# Tuning a minibinder against a Caulobacteraceae cyclase

The surface that this minibinder covered on its target, a cyclase from Caulobacteraceae, had three parts: the exposed edge of a β-strand, a largely hydrophobic loop, and a helical stretch bearing both nonpolar and basic side chains.

Target sequence: MAKVKGNTPVYELVSEIDVKAPVATVRAILTDFASYPKWTGTARVTEEPDDRTRITYAIQVIFKDGPEKSWVFPGRLTANHPPSGLAWQLGMPGLLVIEMQYRFARANGATRVCHVVKFRGLLPAVMKSRLKRIFQPVMDRTLSDLAVRARQPSRPLRSSPRGRPEKR

Starting binder, 83 residues: SEDITEEEEKALEKEMIKRYRKEFPGKEDKPSLKEVKKYFKAVVKFLKKYNGGKGLSEKEQLKLWEKLRKSEKKVIDDIEKAN

This is the structural model for those sequences.
């Protein structure tokens, strides 16, 4: 995305997927924060009890030789504009501000989902490749999980169709 | 490892000073260079704990964010106003 004014660079990562479901369905999944554990292991969003505009956002970073790690960020919802816009902002001014956006477009009975993550502040000036290594896989996996979740009826049926041969 | 390296720490300090001089060209010195350097030291301490991946709980990680915000509130507010 090109900046209209100013010289401050914005580092941006993008992930896209086609989801075979209506926009309203896809959006409902993404805004139902409490149900995230039912369909993805990459992210958790928790609203603060006393201020629903404030959130805690956690992402999972998986290291080959160690336990899974969760990176936790304070934040707030910044846009919730049905049917097309959903965004939140994480971090702290000066050091790192992360703006996470979802955009939705109809396409022949499906939804094109574009997930954009923009980084501002001191860290992206020096650490772009590290930010990409951390965030790009999480973004891609979240969209893949979303596509699987959205193809199910309103309640996902998790079966284990592992054949069990009858033993005699 | 996700720990900040010495090269990254030096690059961040250099970039911070460069941005400070561009954004605050010495009129009111607000924030002052001394305040910005102090903020940078707090940022490095935060990053070493936050990026260390020591199995910190969600509550512990949020406490680190809050500690940084409170200890450097004046500088953070000044940076936010300038942007």
């Amino acid at each position: 995305m090109a900046k209209v004014k100013g010289n401050t660079p914005v580092y941006e990562l993008v992930s896209e997927i086609d989801v075979k479901a209506p926009v309203a369905t896809v959006r409902a999944i993404l805004t139902d924060f409490a149900s995230y554990p039912k369909w993805t292991g990459t992210a958790r969003v928790t609203e603060e009890p006393d201020d629903r505009t404030r959130i805690t956002y956690a992402i999972q970073v998986i290291f080959k030789d160690g336990p899974e790690k969760s990176w936790v960020f304070p934040g707030r919802l910044t846009a919730n504009h049905p049917p097309s816009g959903l965004a939140w902002q994480l971090g702290m001014p000066g050091l790192l501000v992360i703006e996470m956006q979802y955009r939705f477009a109809r396409a022949n009975g499906a939804t094109r989902v574009c997930h954009v993550v923009k980084f501002r502040g001191l860290l992206p000036a020096v650490m772009k490749s590290r930010l990409k290594r951390i965030f790009q896989p999480v973004m891609d996996r979240t969209l893949s999980d979303l596509a699987v979740r959205a193809r199910q009826p309103s309640r996902p049926l998790r079966s284990s169709p592992r054949g069990r041969p009858e033993k005699r | 490892s996700e720990d900040i390296t010495e090269e990254e720490e030096k690059a961040l300090e250099k970039e911070m000073i460069k941005r400070y001089r561009k954004e605050f060209p010495g009129k009111e010195d607000k924030p002052s260079l001394k305040e910005v350097k102090k903020y940078f030291k707090a940022v490095v301490k935060f990053l070493k704990k936050y990026n260390g991946g020591k199995g910190l709980s969600e509550k512990e990680q949020l406490k680190l964010w809050e500690k940084l915000r409170k200890s450097e509130k004046k500088v953070i507010d000044d940076i936010e106003k300038a942007n």

The binder's N-terminal loop and first helix lay against the target's L122 to R130. Its second and third helices met the strand around target V72 and the loop from G91 to L95. Nothing here was measured: the complexes were predicted, and each effect on binding was computed from the modelled interface.

## The strand edge

Trial 1 changed S to N at position 1 and Y to F at position 50. The serine only grazed the target's R130, while the tyrosine, on the second helix, hydrogen-bonded to the backbone of target V72. Predicted affinity was higher, and the pair became the running best. N1 had no lasting contact, but F50 packed against the target's W71 and F73. Aromatic packing may have made up for the lost hydroxyl, though neither edit was tested alone.

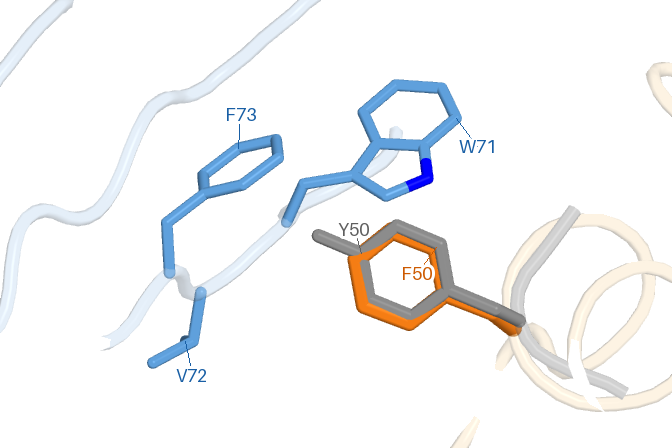
Y to F at position 50 beside target W71, V72 and F73, with the old side chain gray, the new one orange and target residues blue. Throughout, dashed lines are the polar contacts of just the one model drawn; only those that persist from model to model count as bonds in the text.

Trial 2 changed Q to V at position 61, on the third helix. The glutamine hydrogen-bonded to the backbone of target S70 and V72 and leaned on W71 and V72. Computed binding stayed about level, so Q61 remained. Valine kept only the packing on V72, suggesting that those hydrogen bonds added little net benefit in this setting.

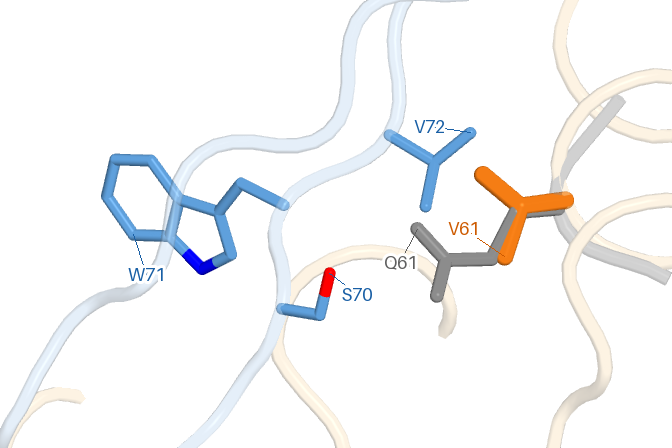
Q to V at position 61, with target S70, W71 and V72.

## The helical patch

Trial 3 changed E to L at position 2 and D to W at position 3. Both loop residues made backbone hydrogen bonds to the target's R130, and E2 also formed salt bridges with R130 and R133 and touched F63 and W71. The variant was predicted to bind worse and was dropped. L2 retained only the backbone bond, while W3 spread over target W71, M127, L131 and I134. The added hydrophobic contact apparently could not replace acidic groups beside the arginines.

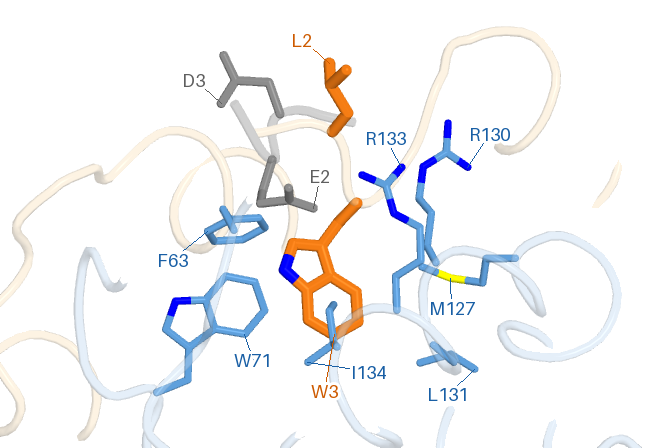
E to L at position 2 and D to W at position 3, among target F63, W71, M127, R130, L131, R133 and I134.

Trial 4 changed L to F at position 12 and N to D at position 51. The leucine, on the first helix, rested on target L122, L123 and V126, and the asparagine, on the second, hydrogen-bonded to W71. Computed binding went down, and neither edit was kept. F12 additionally reached target L95, and D51 paired with R130. However, binder E8 lost its contact with target M127, and binder R19 exchanged its hydrogen bond to G121 for packing on L122. The larger ring may have shifted the helix, but the aspartate could also have been responsible.

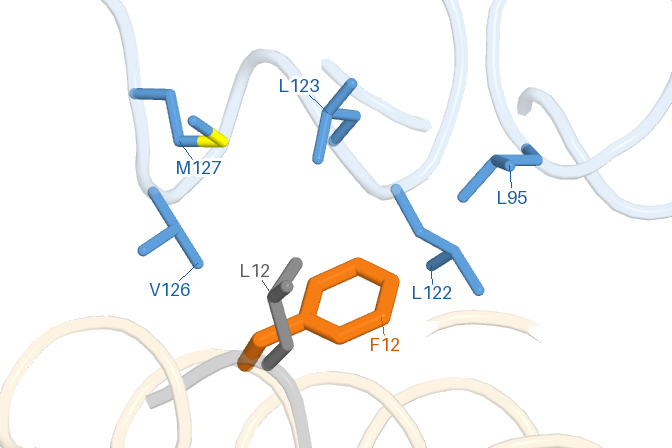
L to F at position 12, with target L95, L122, L123, V126 and M127.

## The hydrophobic loop and the interface rim

Trial 5 changed E to Q at position 72, where the binder's third helix lay against target M92. This variant outperformed the running best in silico and replaced it. Q72 kept that contact and added a hydrogen bond to the backbone of target P93. An amide can donate to a backbone carbonyl, as a charged carboxylate cannot, and is easier to place beside nonpolar groups, which probably explained the gain. Binder E15, R19 and F50 also picked up packing on target V126, L122 and V72, respectively.

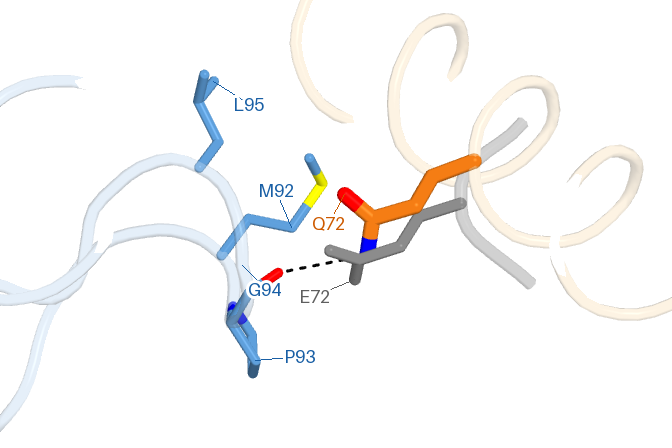
E to Q at position 72, next to target M92, P93, G94 and L95.

Trial 6 changed A to F at position 11 and K to Y at position 54. The alanine touched target V126, and the lysine, in a loop, had no consistent partner. Predicted affinity was far lower, and the pair was discarded. F11 still met V126, and Y54 reached target P67 and K69, but binder E15 left L122 and A125, and E2 left W71. One or both rings may have pushed neighbouring contacts apart.

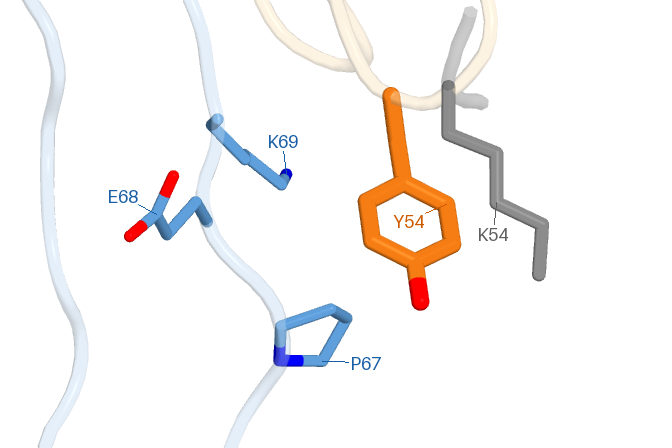
K to Y at position 54, near target P67, E68 and K69.

Trial 7 changed F to Y at position 46 and L to M at position 68. These residues packed on the target's L95 and M92, respectively. The edits were predicted to diminish binding sharply and were not retained. M68 touched both loop residues, but Y46 lost steady contact with the target. Binder F50 also came away from V72 and F73, and E2 from W71. A hydroxyl in a nonpolar site was a plausible cause, although the methionine's share remained unknown.

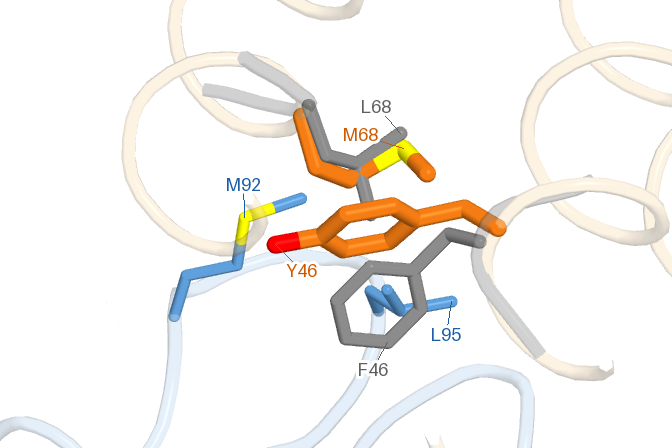
L to M at position 68 and F to Y at position 46, with target M92 and L95.

## Polar side chains along the strands

Trial 8 changed E to D at position 58, a third-helix residue that lay on target T56 and V72. Computed binding fell, so the glutamate stayed. The shorter aspartate touched only V72, and binder R19 lost its packing on L122. Reduced reach may have mattered in this model.

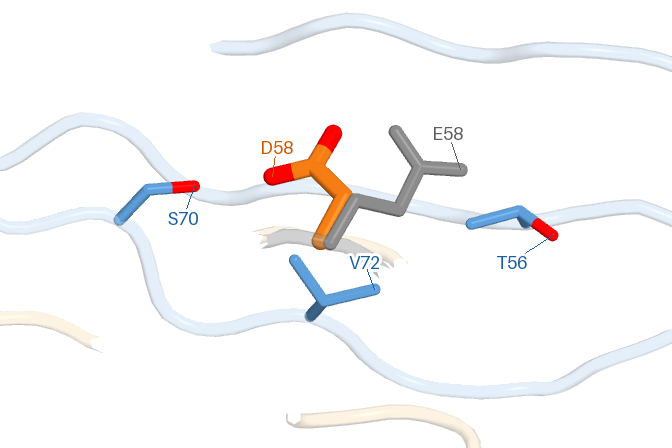
E to D at position 58, with target T56, S70 and V72.

Trial 9 changed N to D at position 51, this time alone. The asparagine hydrogen-bonded to the target's W71. The design underperformed in silico and was set aside. D51 preserved that bond and added a salt bridge to R130 and a backbone hydrogen bond to K69, while binder E58 paired with target R44. Yet binder E2 lost its packing on W71, R19 its packing on L122, and F50 its backbone bond to K69. Those losses, or the cost of partly burying a charge, may have outweighed the gains.

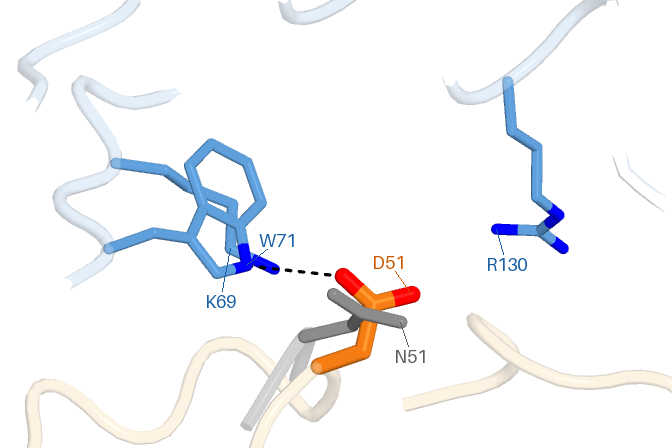
N to D at position 51, with target K69, W71 and R130.

Trial 10 changed K to R at position 49 and E to Q at position 58. The lysine had no stable target contact, and the glutamate packed on target T56 and V72. Predicted affinity was lower, leaving the running best in place. R49 found no partner, Q58 kept the same packing, and binder R19 slipped off L122. Removing an acid near the target's R44 might have hurt, but the contacts gave no clear answer.

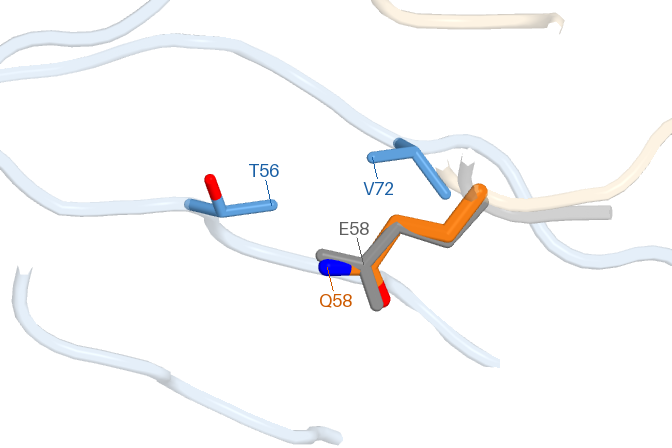
E to Q at position 58, against target T56 and V72.

Trial 11 changed S to G at position 32 and E to D at position 58. The serine, on the second helix, made no steady contact, while the glutamate again lay on target T56 and V72. The pair was predicted to boost binding and became the running best. D58 touched V72 and now formed a salt bridge with target R44. Since the same aspartate had lowered computed binding alone, the gain depended on including G32. The glycine had no lasting contact itself, so it may have acted indirectly through the binder's backbone.

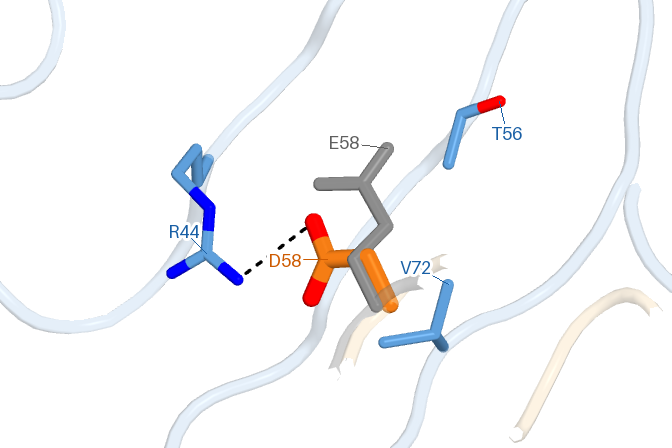
E to D at position 58, with target R44, T56 and V72.

## The third helix

Trial 12 changed Q to V at position 61 and L to V at position 68. Q61 gripped the target strand at S70 and V72, and L68 rested on target M92. Computed binding dropped steeply, and the variant was rejected. The binder adopted a different pose, with V61 against target I62 and V68 out of steady contact. Shortening both side chains, using a residue that helices accommodate poorly, may have unseated this helix.

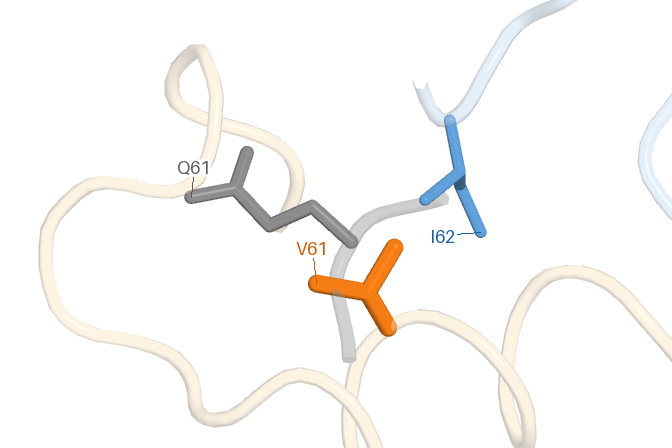
Q to V at position 61 near target I62, with the old binder laid onto the new pose.

Trial 13 changed only L to V at position 68, the residue on target M92. Predicted affinity was essentially unchanged, and the leucine was kept. V68 touched both M92 and L95, and binder Q72 gained packing on M92. Each valine had thus been tolerated singly, albeit on an earlier design for position 61, which pointed to the combination as the trouble in trial 12.

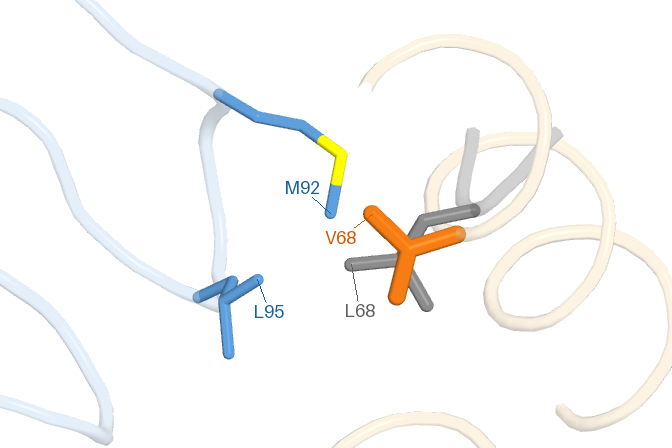
L to V at position 68, with target M92 and L95.

## The first and second helices

Trial 14 changed E to G at position 8. The glutamate packed on the target's M127 and formed a salt bridge with R130. The design was predicted to bind worse, so E8 stayed. Glycine made neither contact. Binder E2 also lost W71, L12 lost V126, and the backbone bond to target K69 passed from F50 to N51. The missing side chain and glycine's tendency to loosen helices probably both contributed.

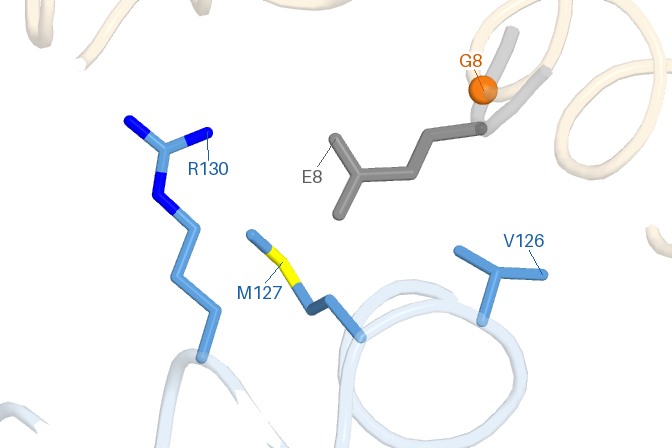
E to G at position 8, with target V126, M127 and R130.

Trial 15 changed E to K at position 23 and F to Y at position 50. E23 only brushed the target's K3, while F50 packed on W71, V72 and F73 and made a backbone hydrogen bond to K69. Computed binding held roughly steady, and the running best stood. K23 had no regular partner. Y50 kept the K69 and W71 contacts but traded its other packing for a hydrogen bond to the V72 backbone. Either ring appeared workable, a reason for caution in crediting F50 alone for trial 1.

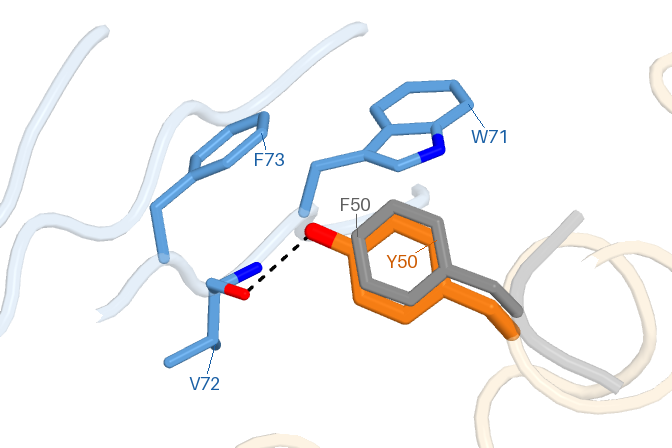
F to Y at position 50, with target W71, V72 and F73.

## The whole interface

The overall best was the design from trial 11, which carried N1, G32, F50, D58 and Q72. Its predicted affinity was far higher than that of the start, and its interface was modelled with confidence.

Final sequence: NEDITEEEEKALEKEMIKRYRKEFPGKEDKPGLKEVKKYFKAVVKFLKKFNGGKGLSDKEQLKLWEKLRKSQKKVIDDIEKAN

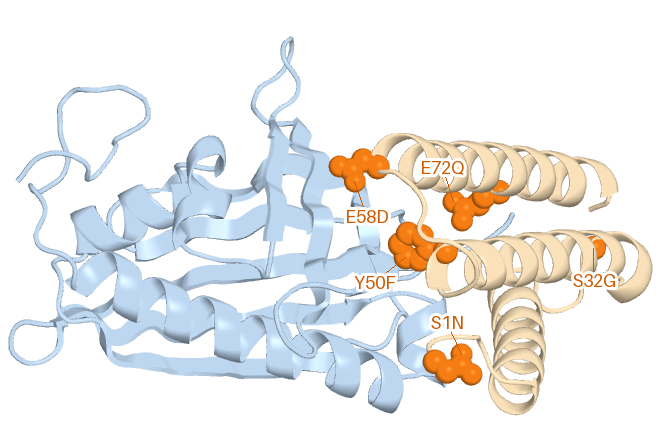
The final complex, with the target pale blue, the binder pale orange and side chains that differ from the start as orange spheres.

The predictions favored acidic residues at binder positions 2 and 8, facing the target's arginines. Along the strand they favored an aromatic ring at 50, neutral asparagine at 51 and an acid at 58, with aspartate preferred only alongside G32. At the target's M92 to L95 loop, they supported phenylalanine at 46, an aliphatic residue at 68 and an amide at 72. Binder L62 and W65 lay across the strand, with W65 also reaching the loop, but neither was ever varied.

The models argued against stripping the N-terminal acids, adding a charge at 51, or placing valines at both 61 and 68. Larger aromatics at 3, 11, 12, 46 and 54 all appeared in variants with lower predicted affinity, though always with a second edit. Extra contacts at an edited position were a poor guide on their own, because they often came with losses elsewhere in the interface.